# Side-chain recognition between a minibinder and ribosomal protein bL21

The target was the bacterial large ribosomal subunit protein bL21.

Target sequence: MYAIIQEDGKQIKVEQGQELRIDFRFEASAGDALTFDNVLLVSGEDGVKIGKPTVDGASVKAEVVGVVQGEKLTIQKFRRRKNSKRKTGHRQLYTKVKINEIVA

Starting binder sequence: SHMSPAEMEAEIRRLSPEIERRMRASGLYEMLMNWRGIMAMLLRETAEDPREPLEVARALMRAVQ

A model of the two together, with the target as the first chain:
Amino acid sequence: MYAIIQEDGKQIKVEQGQELRIDFRFEASAGDALTFDNVLLVSGEDGVKIGKPTVDGASVKAEVVGVVQGEKLTIQKFRRRKNSKRKTGHRQLYTKVKINEIVA
Amino acid sequence: SHMSPAEMEAEIRRLSPEIERRMRASGLYEMLMNWRGIMAMLLRETAEDPREPLEVARALMRAVQ
């Protein structure tokens, strides 16, 4: 059983027990419950449910695991150069979540 | 049925224009954009056995009459 959700402008396939990263949410702390309501599709043993554009009554329940740093972002402009301590750019922050349940 | 992967992909390609025509006729433009991304993702993940993408295409065909 899986669902496809719309989050951060993109479609993400999710399954129960999966961990995934979403755009950083400063208000979210480890252990917090999180629900994704923009469910575009659910596929399970009872077949495929199609959203128009969302599947009514469907949701994906998750739990915040914490904040993680991603890969470095390449600084593509030469307007700023810093010494070696600062010229590696910066890392994007993500909120890591665990999918607990797909409600459909 | 015992469709080969290539036959299943061909059936998905056969259904796609009608699915998209129905979405446009119903004004479901956001769903149309979502569908293309969804199908591309599913086909990439199931290249050896596209039964799931085919079932999704068939379900979508029924849903957007």

All structures and outcomes here were predicted by computation, and none was measured in an assay.

## Design 1: A59K

With A59K, predicted binding suffered relative to the starting sequence, the first baseline. In helix 3 of the binder, A59 had rested against target V48 and I50. Lysine traded that packing for a hydrogen bond to the V48 backbone, and binder A63 also lost contact with I50. A long, charged side chain apparently fitted this nonpolar patch poorly.

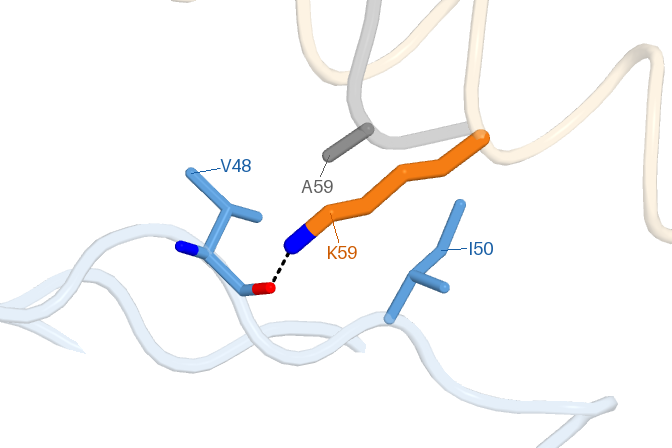
A59K beside target V48 and I50, with the old side chain gray, the new one orange and target residues blue. Only one of the repeated predictions is pictured each time, with dashes for its possible hydrogen bonds; some don't hold up in repeat predictions, and the text doesn't count them.

## Design 2: E55F

The E55F variant was predicted to bind about as tightly as the baseline. Binder E55, in helix 3, had only grazed target V48, whereas the phenylalanine ring lay against both G47 and V48. The added nonpolar contact brought no evident benefit, and the mutation was not kept.

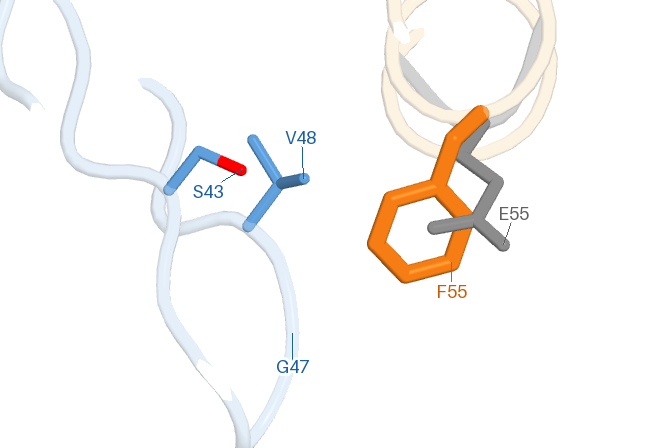
E55F with target S43, G47 and V48.

## Design 3: E30R

Where E30R was made, computed affinity was preserved. The helix 2 glutamate had scarcely reached P53 in a target loop, while arginine packed against it. Neither closer contact nor reversed charge seemed to matter much here, and the baseline stood.

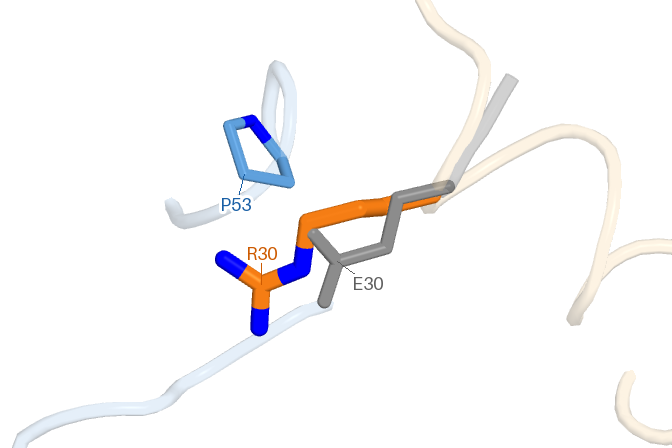
E30R beside target P53.

## Design 4: N34E

Here N34E was examined, and modelled binding was diminished. Binder N34, in helix 2, had packed against target L40 and hydrogen-bonded to Q11. Glutamate kept only the packing. An amide can donate a hydrogen bond and a carboxylate cannot, which may explain the loss, as may the cost of placing a charge beside leucine.

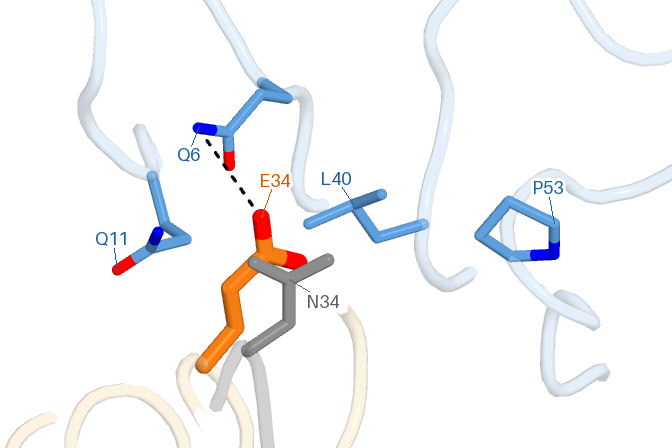
N34E among target Q6, Q11, L40 and P53.

## Design 5: I38M

For I38M, the direction of predicted binding was downward. In helix 2, I38 had contacted target I4, Q11 and L40, whereas methionine met I4 and L41. Binder E52 gained a salt bridge to target K13, but the hydrogen bonds from binder N34 to Q11 and E52 to S43 disappeared, as did the packing of binder L42 against target Y2. The branched, less flexible isoleucine probably seated the helix better.

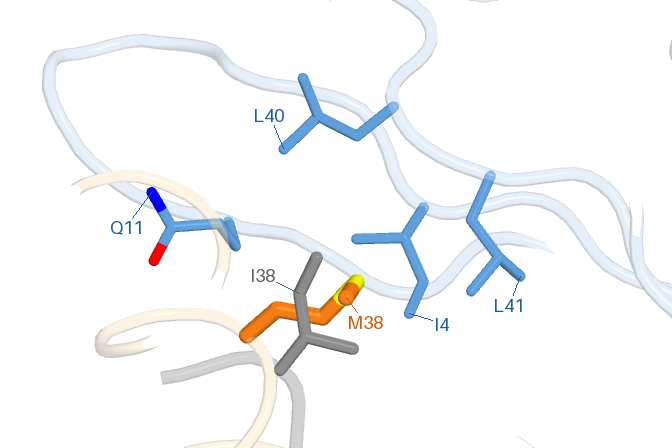
I38M with target I4, Q11, L40 and L41.

## Design 6: E45F

In the case of E45F, computed binding suffered. The helix 2 glutamate had formed a salt bridge with target K13, and phenylalanine found no lasting partner. Binder E52 paired with K13 instead and gave up its hydrogen bond to target S43. Binder N34 lost its bond to target Q11, and L42 its packing against target Y2. An acid at position 45 thus appeared to support the surrounding contacts.

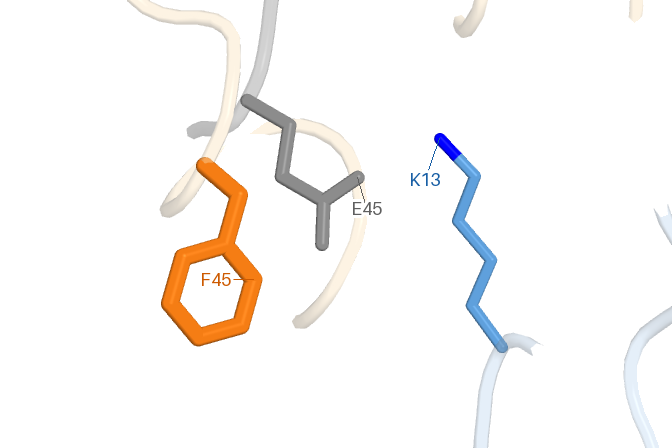
E45F near target K13.

## Design 7: E52K + A63R

The E52K + A63R variant was expected to bind less tightly than the baseline. Both mutations lay in helix 3. The new lysine still touched target Y2, but lost the glutamate's hydrogen bonds to Y2 and S43 and sat near target K13. Arginine kept the alanine's contacts and added a hydrogen bond to the target I50 backbone, yet lay against the positively charged target K52.

Binder L42 and V56 also parted from target Y2 and V48, respectively. Repulsion between like charges was plausible at both sites, so neither mutation could be blamed alone.

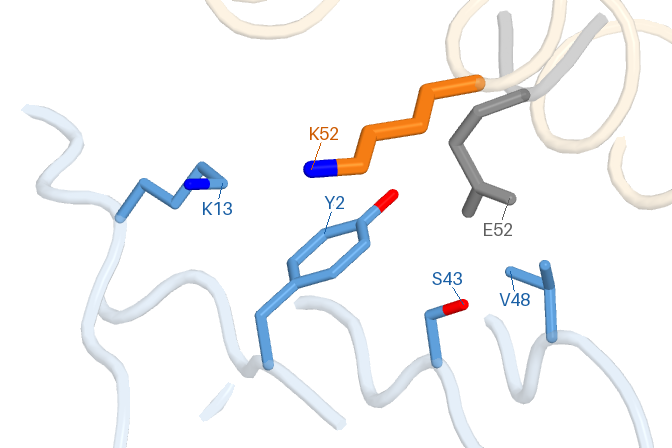
E52K with target Y2, K13, S43 and V48.

## Design 8: L42I

Where L42I was made, modelled affinity slipped. Leucine in helix 2 had leaned on target Y2, whereas isoleucine met I4, and binder M41 gained contact with target Q11. Since these side chains are isomers, shape was the likely cause: branching nearer the backbone may have put the tyrosine out of reach.

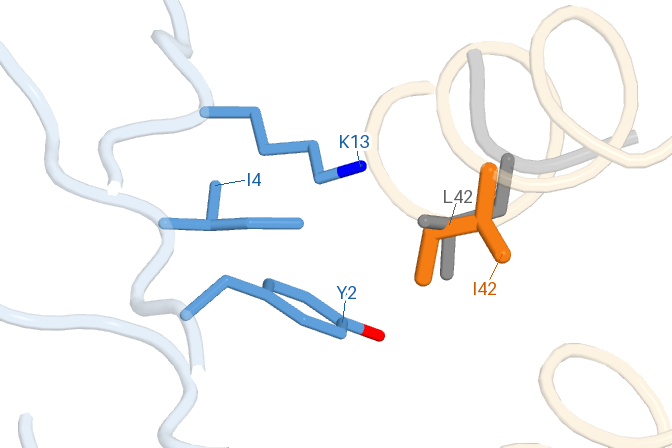
L42I beside target Y2, I4 and K13.

## Design 9: A59F

When A59F was examined, predicted binding was greatly diminished. Alanine had fitted against target V48 and I50, but with phenylalanine the binder could not be placed reliably on the target. No new contacts could therefore be interpreted, although a ring probably needed more room than this site offered.

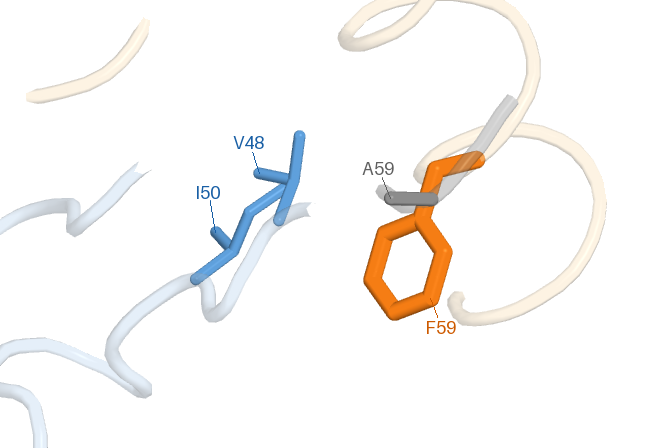
A59F with target V48 and I50.

## Design 10: A59W

For A59W, computed binding moved steeply downward. The alanine's packing against target V48 and I50 gave way to a complex of uncertain geometry. Together with lysine and phenylalanine, tryptophan suggested that helix 3 approached the target strand too closely here to admit a large side chain. The starting sequence remained the baseline.

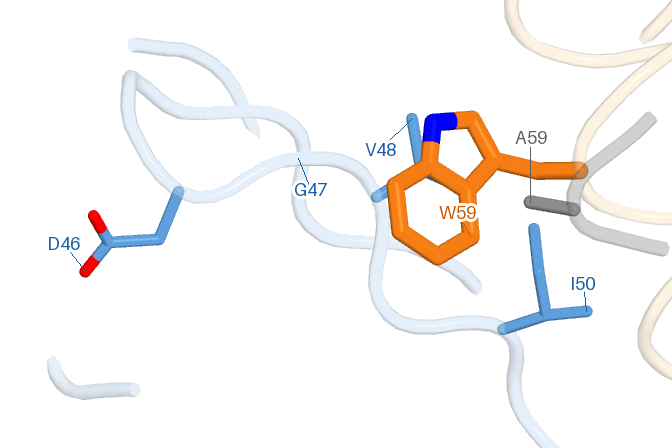
A59W near target D46, G47, V48 and I50.

## Design 11: E55R

With E55R, predicted binding improved. Where glutamate had merely brushed target V48, arginine packed against it and hydrogen-bonded to target S43 and the backbone of G44. Because phenylalanine had added packing without benefit, the gain probably came from arginine's ability to carry hydrogen-bond donors to these strand residues. This design became the baseline.

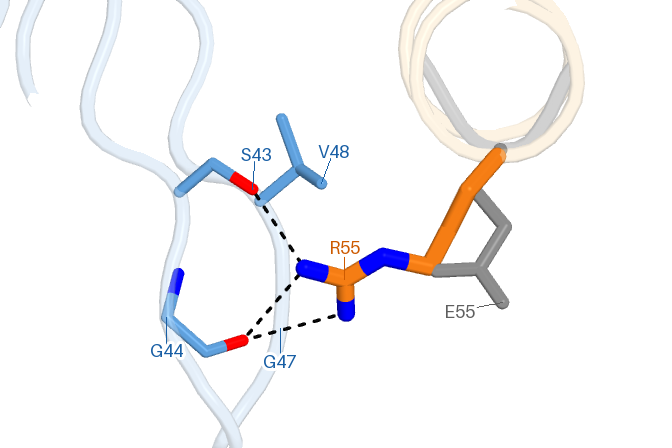
E55R with target S43, G44, G47 and V48.

## Design 12: E30D + L42N

The E30D + L42N variant was modelled as binding far less tightly than the baseline. In helix 2, the shorter aspartate all but lost the glutamate's contact with target P53. Asparagine only skimmed target Y2 and I4, where leucine had packed against Y2. The earlier tolerance of E30R and sensitivity to L42I hinted at position 42, but neither mutation was tested alone, and neither was kept.

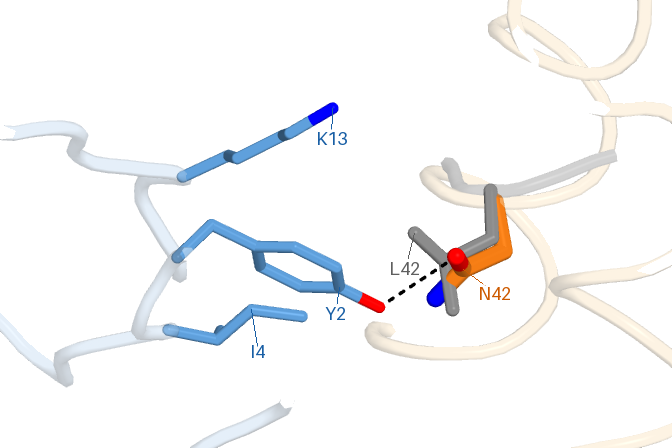
L42N beside target Y2, I4 and K13.

## Design 13: E9R + W35F

Where E9R + W35F was introduced, expected affinity climbed. Neither position 9 in helix 1 nor position 35 in helix 2 touched the target consistently, before or after, although binder I38 gained a backbone hydrogen bond to target Q11. Direct contacts of the mutated residues did not explain the result, and the credit could not be divided. Both joined E55R in the baseline.

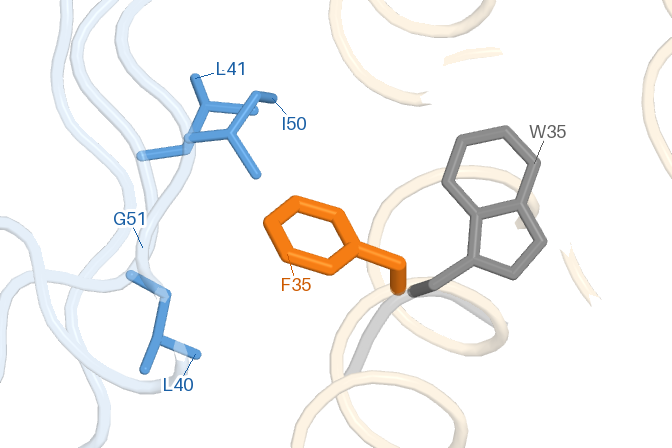
W35F with target L40, L41, I50 and G51.

## Design 14: L60Y

Here L60Y was examined, and computed binding was enhanced. Leucine and tyrosine at this helix 3 position both lay against target I50. The broad ring may have covered the isoleucine better, but the unchanged partner left the reason uncertain. The mutation was carried forward.

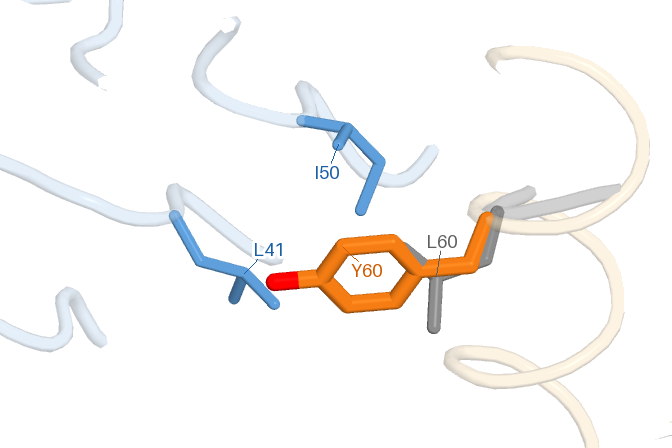
L60Y beside target L41 and I50.

## Design 15: M23L

For M23L, predicted binding showed no clear shift. Neither side chain reached the target steadily from helix 1. Elsewhere, binder M31 gained contact with target P53, while binder I38 left target L40 and A63 lost its backbone hydrogen bond to target K52. These changes appeared minor or offsetting, and the baseline stood.

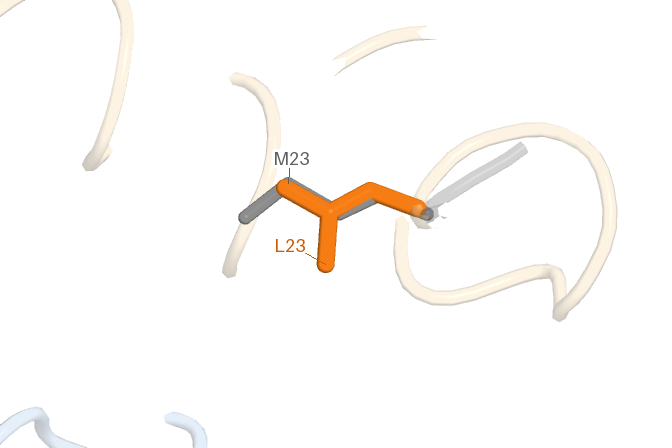
M23L, with no target residue near enough to be drawn.

## Design 16: M31A + A59G

In the case of M31A + A59G, modelled binding was essentially unaffected. Binder M31 in helix 2 had packed against target K52, and A59 against V48 and I50, but their smaller replacements made only glancing contact. New packing of binder L28 against target K52, and of Y60 against target L41, may have compensated. The pair was not kept.

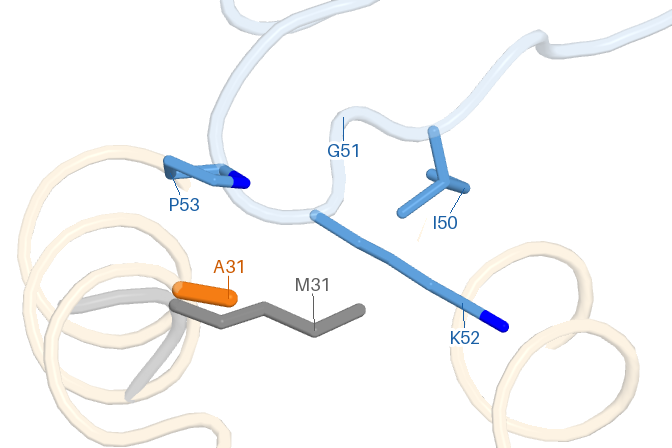
M31A with target I50, G51, K52 and P53.

## Design 17: V56A

The V56A variant was predicted to bind about as tightly as the baseline. Valine in helix 3 had nestled against target L41 and V48, whereas alanine hardly reached these or I50. That packing was apparently dispensable in this setting, though valine stayed in the baseline.

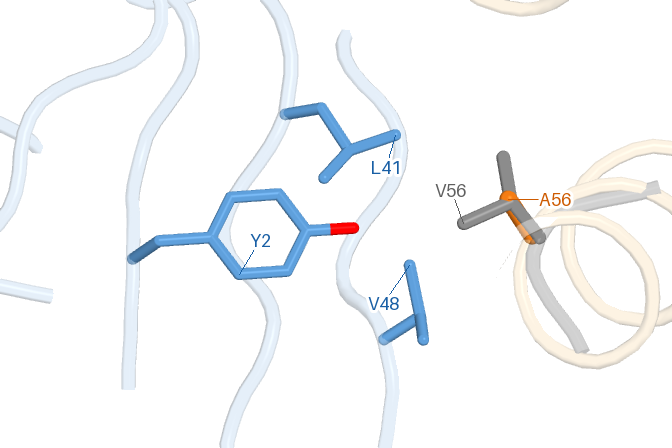
V56A near target Y2, L41 and V48.

## Design 18: A63V

Where A63V was made, computed affinity was preserved. Near the end of helix 3, valine kept the alanine's contact with target I50 and exchanged a backbone hydrogen bond to target K52 for packing against it. Binder M31 also reached target P53. The trade seemed roughly even, and alanine was retained.

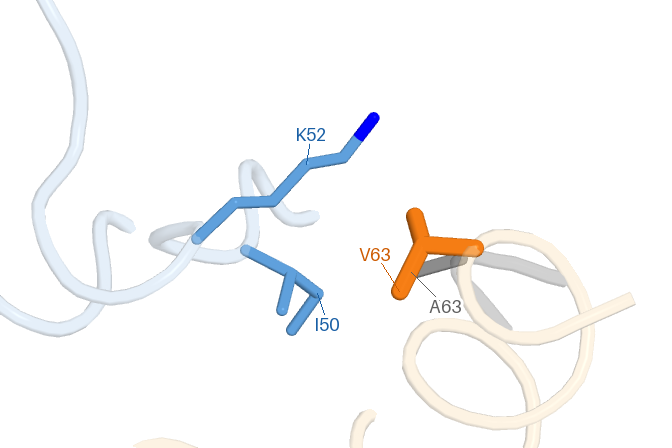
A63V with target I50 and K52.

## Design 19: G37H

When G37H was examined, expected binding was little affected. Glycine in helix 2 had made only faint contact with target Q11. Histidine packed against and hydrogen-bonded to it, but binder I38 lost its backbone bond to the same glutamine. One interaction may simply have replaced another, and the baseline was unchanged.

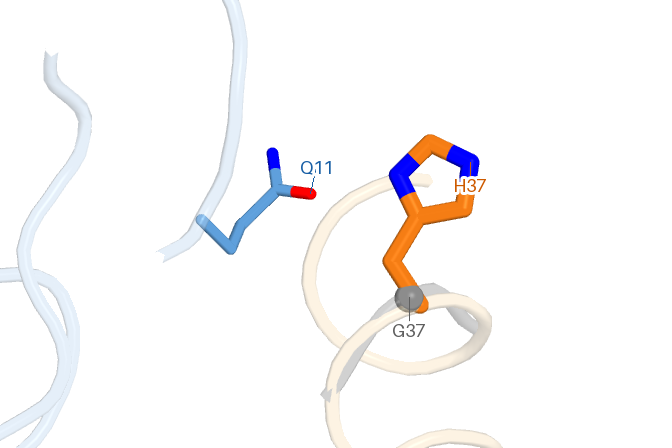
G37H beside target Q11.

## What the predictions favored

The best overall was design 14, carrying E9R + W35F + E55R + L60Y. Its predicted binding ranked far above that of the starting sequence, and its interface was modelled with confidence.

Final binder sequence: SHMSPAEMRAEIRRLSPEIERRMRASGLYEMLMNFRGIMAMLLRETAEDPREPLRVARAYMRAVQ

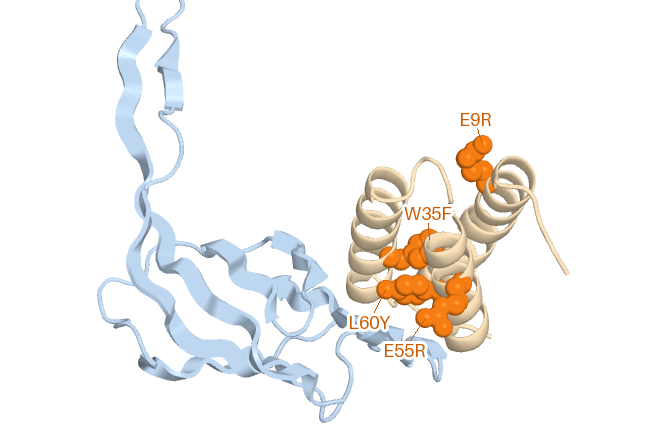
The final complex, with the target pale blue, the binder pale orange and side chains that differ from the start as orange spheres.

The predictions favored closely fitted nonpolar side chains on helices 2 and 3, laid against the target's strands. On helix 2, these were isoleucine at 38, against target I4, L40 and L41, and leucine at 42, against target Y2. On helix 3, they were a small residue at 59, facing target V48 and I50, and tyrosine at 60, also against I50.

Around this core, the favored polar residues were E45, paired with target K13, E52, bonded to target Y2 and S43, and R55, reaching target S43 and the G44 backbone. Asparagine was preferred to glutamate at 34, beside target L40, although its bond to Q11 was absent from the final complex. E9R + W35F was favored as a pair, for unclear reasons, and binder positions 23, 30, 31, 37, 56 and 63 tolerated at least one replacement.

The predictions argued against bulk at 59, even conservative reshaping at 38 or 42, and removal of the acid at 45. On the weaker evidence of paired mutations, they also disfavored a polar residue at 42 and positive charges beside target K13 and K52.